Sequence edits in a minibinder against an HPt domain-containing protein

The target was an HPt domain-containing protein from Bacillariophyta.

Target sequence: MTSAPSSEFSHVIDYTEAMEQCGDDEEFLRELLSDLRGEVDAQIVKIDEVLKEPVNDQSFLLIMRASHVIKGASSNLMCQQLREGATNLEHAAAGANEIPTEDQASLDAAMEKVREKHVELMKGVESYHAFLKSVHI

Starting binder: SREEEIRMIQEVIRGHVAKVPDIEEEVNKLVDRMDKDPEKLAELLEKILEILEKEDEKLEKEFPGFGPPSYDVARFLIKYVRRLLREEQ

Predicted structure:
Amino acid sequence: MTSAPSSEFSHVIDYTEAMEQCGDDEEFLRELLSDLRGEVDAQIVKIDEVLKEPVNDQSFLLIMRASHVIKGASSNLMCQQLREGATNLEHAAAGANEIPTEDQASLDAAMEKVREKHVELMKGVESYHAFLKSVHI
Amino acid sequence: SREEEIRMIQEVIRGHVAKVPDIEEEVNKLVDRMDKDPEKLAELLEKILEILEKEDEKLEKEFPGFGPPSYDVARFLIKYVRRLLREEQ
């Protein structure tokens, strides 16, 4: 495998920097990229399950926590698209979590923002999966 | 070469552990010995792993599943050091 994948994935990952962070051990990096897919997929399942239910007093906290995990894991591997999507969803969920439960109009607007950031994160997940397929992981 | 491999290991660990200040000094004392005692590399890596695993346990208790950036770095380093130990066998 080359040290730099196709330029069509440069927004998904800074592969050169990820290799440097792994001491140029490409087999190790490939193992970590596979691990990241598993972690991201598991956290997305958690987020999806929360979004399928009516909002309750734990909904935004759970989304915020799952998004935080994705942000941390993707940052370690220079996966900026996942990092940005997870950061944006975490921020939207944190903002929504601070809205009083009796303020239904603000909660509805906050949930709309959360759903928007969730769609954006899912696009990043799709792009990450495509990247992994392109490098046979 | 063995010397280049050890230098790379030192660079990776030093670069990452700087983000985990509570253990940085202790870990770097062991890292600094790697090129001076290359025949003891596995022993040094095992000591570093113990420090990292203790730090990971501490952070997991304090922030279960929701830790600071140093938590993620400690987990990266644990995976890295474990891989190196497998290669030293």
């Amino acid at each position: 495998m080359t040290s730099a994948p196709s330029s069509e994935f440069s927004h998904v990952i800074d592969y050169t920097e990820a290799m440097e962070q792994c001491g140029d051990d490409e087999e190790f990096l490939r193992e970590l990229l596979s691990d990241l897919r598993g972690e991201v997929d598991a956290q997305i399942v958690k987020i999806d399950e929360v979004l399928k239910e009516p909002v309750n007093d734990q909904s935004f906290l759970l989304i915020m926590r799952a998004s935080h995990v994705i942000k941390g894991a993707s940052s370690n591997l220079m996966c900026q698209q996942l990092r940005e999507g997870a950061t944006n969803l975490e921020h939207a969920a944190a903002g929504a979590n601070e809205i009083p439960t009796e303020d239904q109009a603000s909660l509805d607007a906050a949930m709309e923002k959360v759903r928007e950031k969730h769609v954006e994160l899912m696009k990043g997940v799709e792009s990450y999966h495509a990247f992994l397929k392109s490098v046979h992981i | 070469s063995r010397e280049e491999e050890i230098r790379m290991i030192q660079e990776v660990i030093r670069g990452h552990v700087a983000k985990v200040p509570d253990i940085e000094e202790e870990v770097n004392k062991l890292v600094d010995r790697m090129d001076k005692d290359p025949e003891k590399l596995a022993e040094l890596l095992e000591k570093i792993l113990e420090i990292l695993e203790k730090e990971d346990e501490k952070l997991e208790k304090e922030f279960p599943g929701f830790g600071p950036p140093s938590y993620d770095v400690a987990r990266f380093l644990i995976k890295y050091v474990r891989r190196l130990l497998r290669e030293e066998q």

All structures and binding outcomes here were computed, and none came from an assay.

1. The first mutant was K79L, in binder helix 4, where the lysine lay against target F28 and L32 and formed a salt bridge with D35. Its predicted binding fell far short of the starting design, which remained the incumbent. The model could not place this binder with confidence. Leucine is hydrophobic enough for F28 and L32 but cannot pair with an aspartate, so the lost charge was the likely cause.

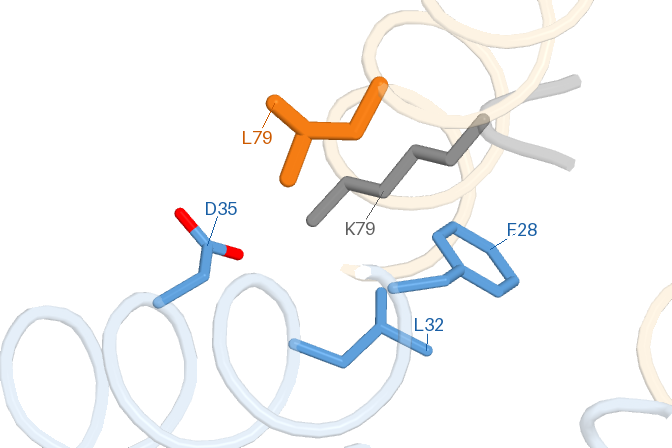
K79L beside target F28, L32 and D35, with the old side chain in gray, the new one in orange and target residues in blue. The close-ups each come from a single predicted structure, whose polar contacts are dashed; the text follows the consensus of the predictions, so the two can differ.

2. In M8H/G65V, the helix 1 methionine had rested on target G23, and the loop glycine had grazed target V69. Given these edits, the model expected diminished binding. H8 only brushed target G23 and D24, while V65 settled against target R65 and binder F66 lost its contact with that arginine. Either change could have been responsible.

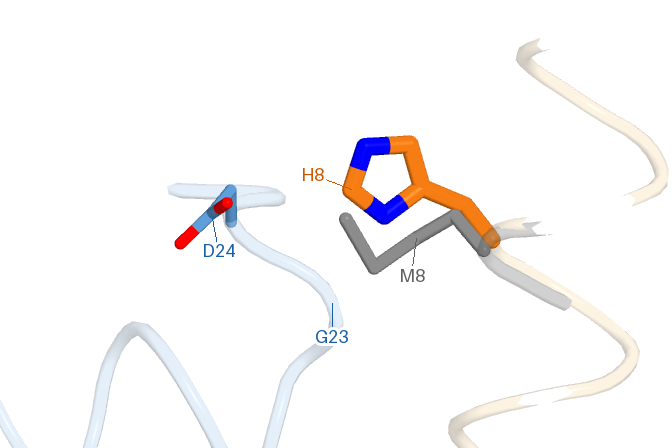
M8H with target G23 and D24.

3. R83S replaced a helix 4 arginine that lay across target D25, E27 and F28 and made salt bridges with D25, E27 and E31. Computationally, this mutant bound far less favorably than the incumbent. No reliable bound arrangement emerged, probably because serine was too short to cover F28 or reach the acidic residues around it.

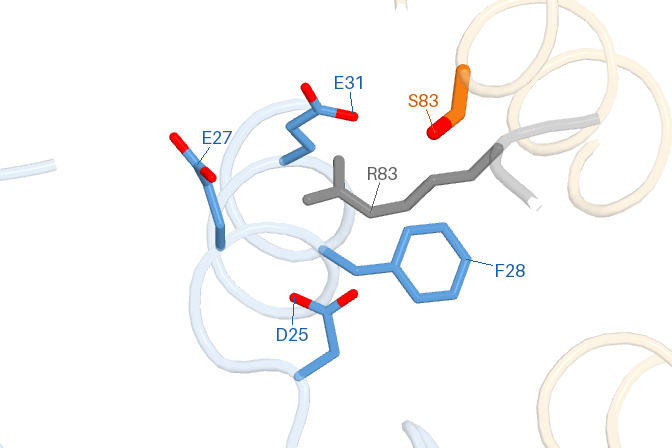
R83S with target D25, E27, F28 and E31.

4. E11R reversed the charge of a helix 1 residue that had no consistent contact with the target. Introducing it gave tighter predicted binding, and this mutant became the incumbent. The arginine found no consistent partner either, so contacts did not explain the gain. One possibility was a longer-range attraction to this acidic face of the target.

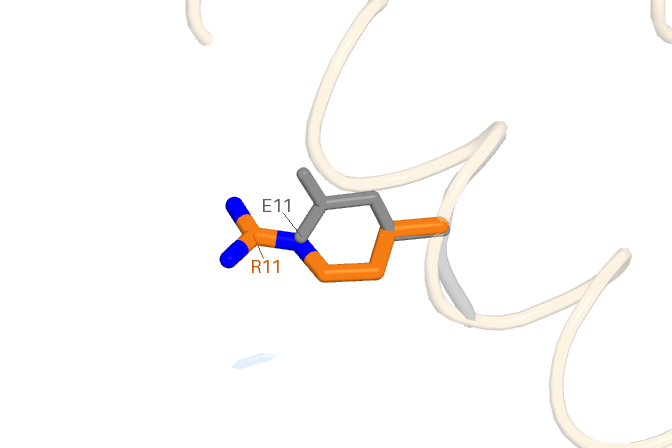
E11R, with no target residue near enough to be drawn.

5. K79E changed the lysine that, in the incumbent, leaned on target F28 and paired with D35. Judged against the incumbent, the mutant's modelled hold was much looser. The glutamate only skimmed F28, and the salt bridge was gone. A negative side chain near D35 had presumably turned an attraction into a repulsion.

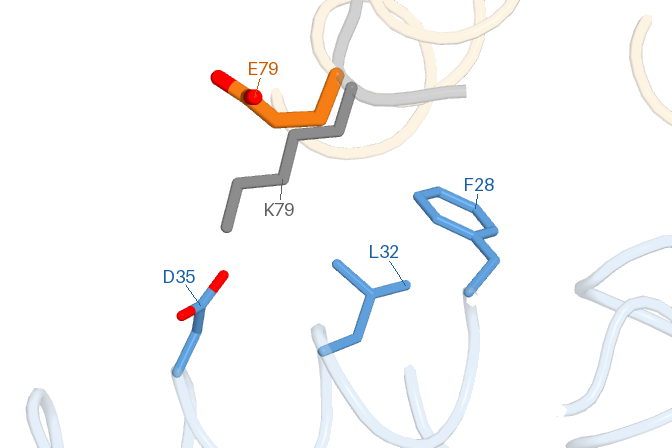
K79E with target F28, L32 and D35.

6. G67M added a side chain to a binder loop glycine whose backbone hydrogen-bonded to target H68. In the predictions, it appeared to compromise binding severely. The model found no dependable placement for the binder. Glycine fits tight spaces and adopts backbone angles that strain other residues, and either property might have let the loop reach H68.

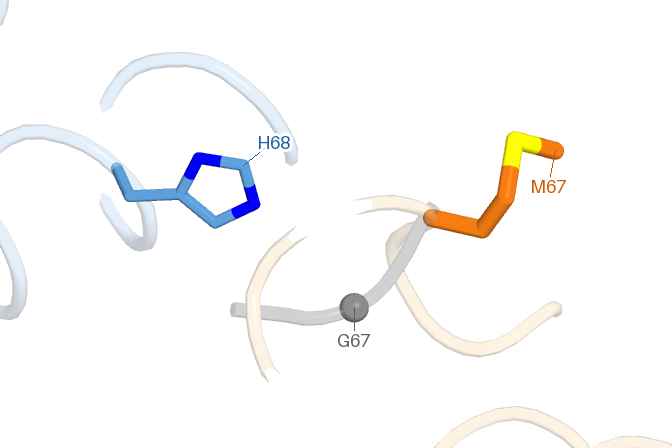
G67M laid onto the earlier design's pose, with target H68.

7. F76E replaced a helix 4 phenylalanine nestled against target C22, F28 and L32. The mutant's predicted binding underperformed the incumbent's by a wide margin. Its position on the target was too uncertain to assign contacts. Those target residues form a nonpolar patch, and burying a carboxylate there would likely cost its hydration while giving up the ring's packing.

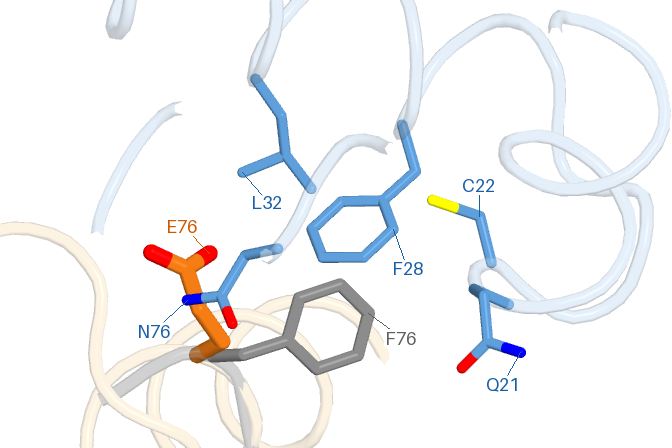
F76E laid onto the earlier design's pose, with target Q21, C22, F28, L32 and N76.

8. G67H put histidine at the loop glycine that bonded through its backbone to target H68. Given this edit, the model expected greatly diminished binding. It produced no trustworthy complex. Histidine can make hydrogen bonds of its own yet fared like methionine, which suggested a problem of space or loop shape more than polarity.

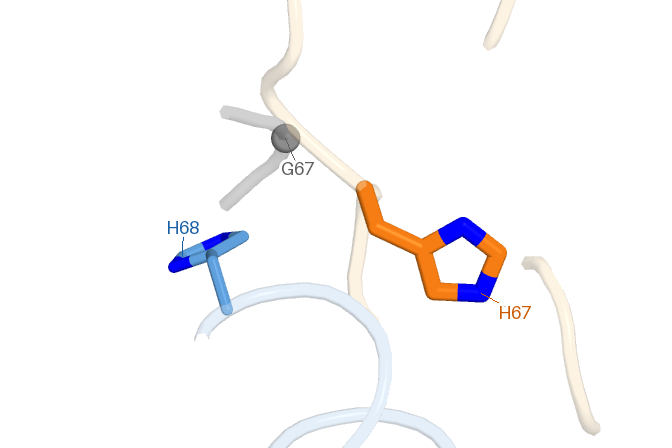
G67H superimposed on the earlier design's pose, with target H68.

9. M8A shortened the helix 1 methionine that rested on target G23. Computationally, the mutant bound unfavorably compared with the incumbent. Alanine made only glancing contact with G23. A glycine leaves the target's loop backbone exposed, and a long, flexible methionine probably covered it better than alanine or the earlier histidine did.

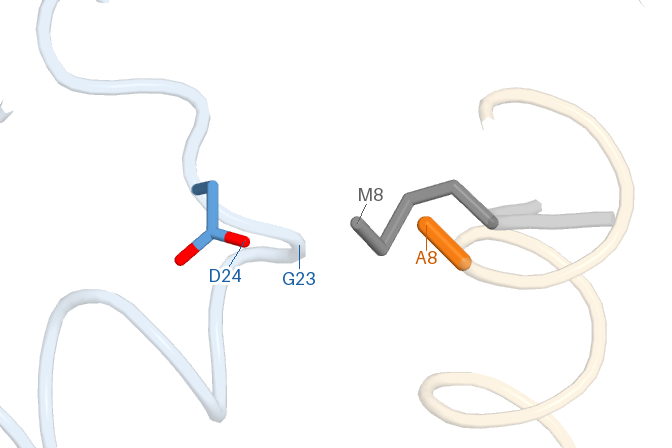
M8A with target G23 and D24.

10. G67E/R86H changed both the glycine bonded to target H68 and a helix 4 arginine that lightly touched target E31. With the pair introduced, predicted binding was much looser. No bound geometry could be assigned with confidence. The earlier glycine replacements made G67E the likelier cause, although R86H was not tested alone.

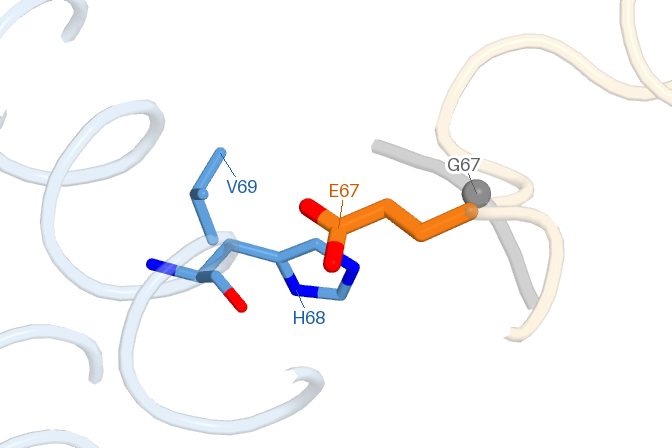
G67E laid onto the earlier design's pose, with target H68 and V69.

11. G67L placed a branched hydrophobic residue at the same glycine, the backbone partner of target H68. By the calculations, it appeared to impair binding badly. Again the binder had no convincing placement. With flexible, aromatic, acidic and branched replacements all faring poorly, the simplest inference was that this loop could not accommodate a sizeable side chain here.

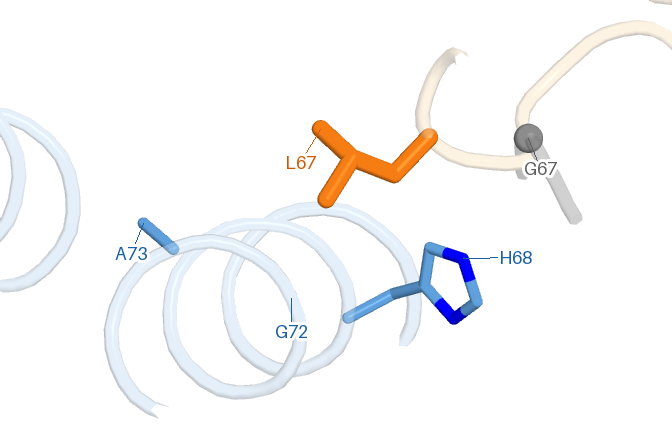
G67L superimposed on the earlier design's pose, with target H68, G72 and A73.

12. K79Y swapped in an aromatic ring for the lysine that touched target F28 and paired with D35. In the model, this appeared to weaken binding greatly. Tyrosine still lay against F28 but made no salt bridge. Taken with the leucine and glutamate mutants, this suggested that contact with F28 was insufficient here without a positive charge for D35.

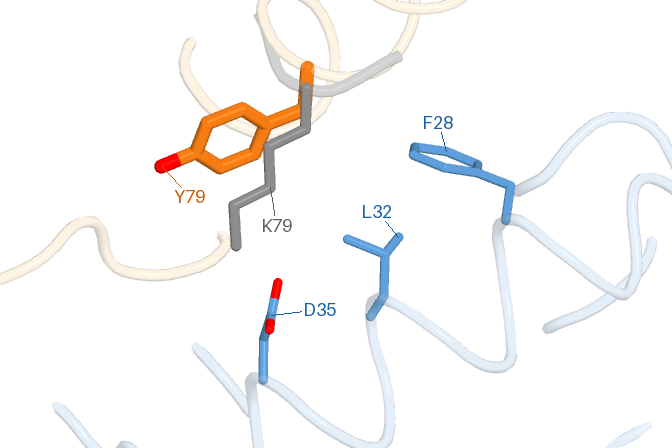
K79Y with target F28, L32 and D35.

13. V12L/R83N altered a helix 1 valine that grazed target Q21, C22 and G23, plus the arginine that covered target F28 and paired with D25, E27 and E31. The mutant's computed binding trailed far behind the incumbent's. The model settled on no reliable complex. Asparagine, like serine, may have been too small and polar to cover F28, but crowding by the larger residue at binder position 12 could not be excluded.

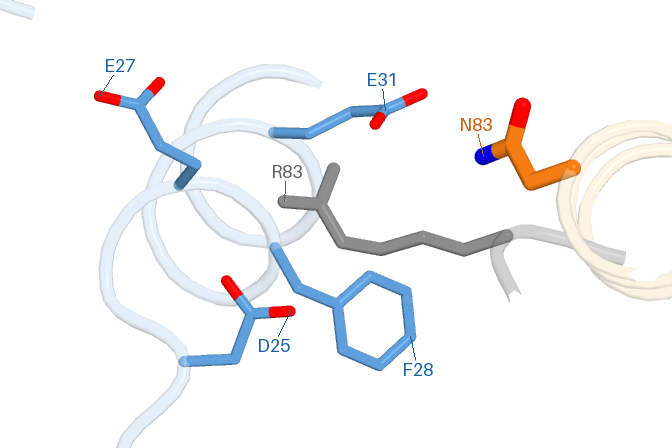
R83N with target D25, E27, F28 and E31.

14. F66E replaced a binder loop phenylalanine that sat against target L61, M64 and R65. Given this edit, the model expected reduced binding. The glutamate kept contact with R65 and formed a salt bridge to it, but no longer engaged L61 or M64. The new ion pair apparently did not repay the lost hydrophobic contact.

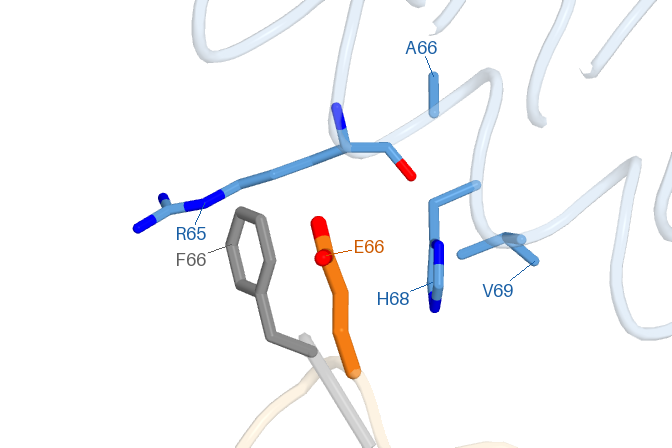
F66E, with the old binder laid onto the new pose, beside target R65, A66, H68 and V69.

15. D72Y changed a helix 4 aspartate that lay on target G72 and shared a backbone hydrogen bond with target N76. Computationally, the mutant bound more favorably than the incumbent and replaced it, so E11R/D72Y was carried forward. Tyrosine preserved both interactions and also reached target H68. Its broad ring probably covered more of the flat surface left by the target's glycine.

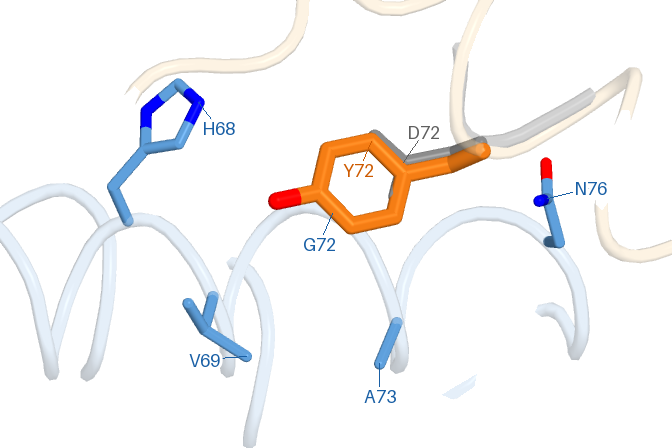
D72Y with target H68, V69, G72, A73 and N76.

16. R83V replaced the arginine that now rested on target E27 and F28 and formed salt bridges with D25, E27 and E31. Introducing valine led to looser predicted binding. It held on to F28 but lost the acidic partners. That nonpolar contact might explain why the drop was milder than with serine, though the two were tested in different backgrounds.

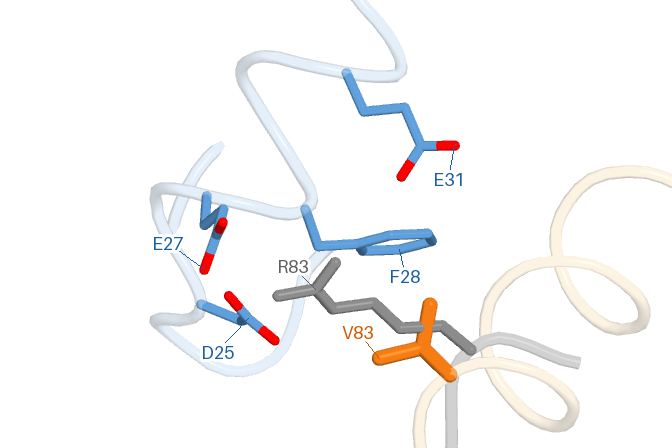
R83V with target D25, E27, F28 and E31.

17. F66V/R86E edited the loop phenylalanine, then touching target L61, M64, R65 and H68, and the arginine that brushed target E31. Judged against the incumbent, the mutant's predicted hold was looser. V66 retained R65 and H68 but missed L61 and M64, and E86 had no lasting contact. The lost reach echoed F66E, although placing an acid near target E31 might also have contributed.

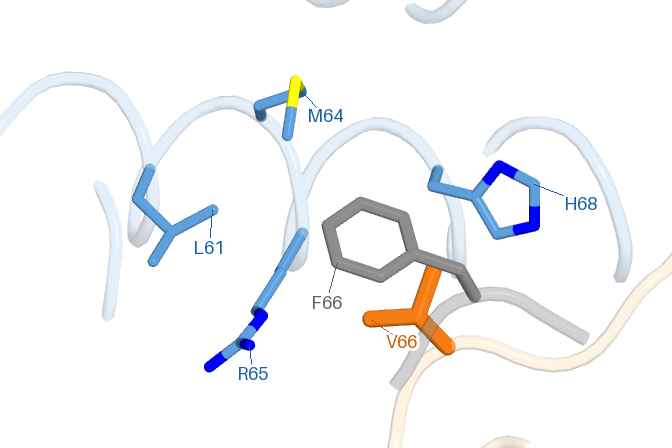
F66V with target L61, M64, R65 and H68.

18. D37E/R83Y changed a loop aspartate with no regular target contact, along with the arginine that lay on target E27 and F28 and paired with D25, E27 and E31. In the predictions, the pair appeared to boost binding greatly, making this mutant the incumbent. Y83 lay across target D25, E27 and F28 and hydrogen-bonded to D25, while E37 still had no regular partner. Binder E87 now sat near the like charge of target E27 instead of D25. The contacts pointed to tyrosine, whose large ring and polar tip may have more than replaced the salt bridges, but neither edit was tested alone.

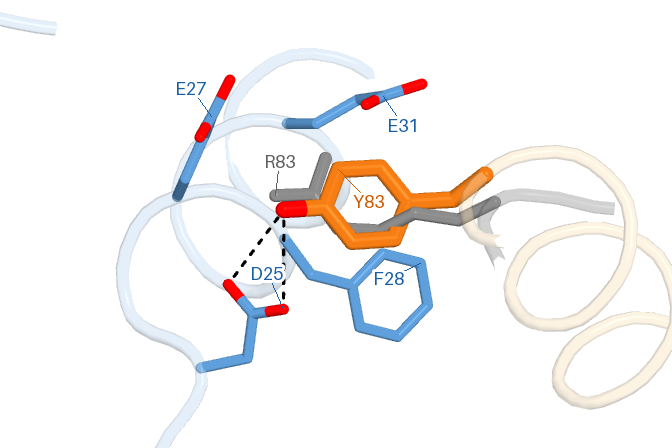
R83Y with target D25, E27, F28 and E31.

The best design overall was E11R/D37E/D72Y/R83Y, which was predicted to bind far better than the start and had a confidently modelled interface.

Final binder: SREEEIRMIQRVIRGHVAKVPDIEEEVNKLVDRMDKEPEKLAELLEKILEILEKEDEKLEKEFPGFGPPSYYVARFLIKYVRYLLREEQ

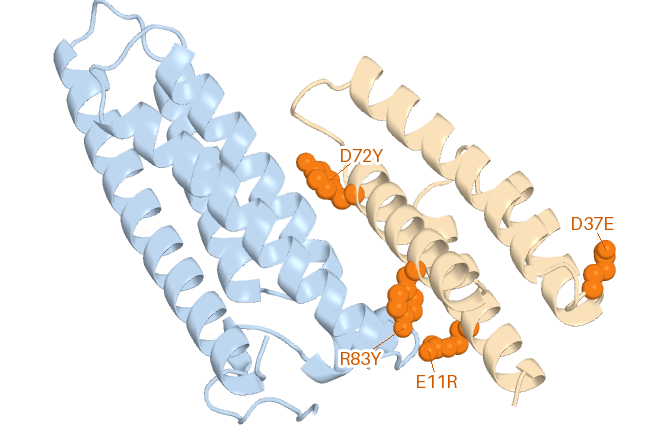
The whole final complex, with the target in pale blue, the binder in pale orange and side chains that differ from the start as orange spheres.

For this target, the predictions favored a binder whose helix 4 covered the nonpolar patch around target F28 and met the acids at its edge. On the binder, that meant hydrophobic F76 against target C22, F28 and L32, and positive K79 for target D35. Position 83 did best with a large side chain offering both packing and a polar tip, tyrosine in the best design. Tyrosine was also preferred to aspartate at binder position 72, over target H68 and G72.

Elsewhere on the binder, the predictions favored G67 for its backbone bond to target H68, F66 for its reach to target L61 and M64, and M8 over target G23. Arginine beat glutamate at position 11 without any consistent contact. Binder H16, hydrogen-bonded to target Q21, and binder Y80, on target F28, were never varied. Binder R86 paired with target E31 in the final model but was never edited alone.

The predictions argued against giving binder position 67 a sizeable side chain, removing the positive charge at 79, putting acids at 66 or 76, and shortening the side chains at 8 or 83, and probably at 66.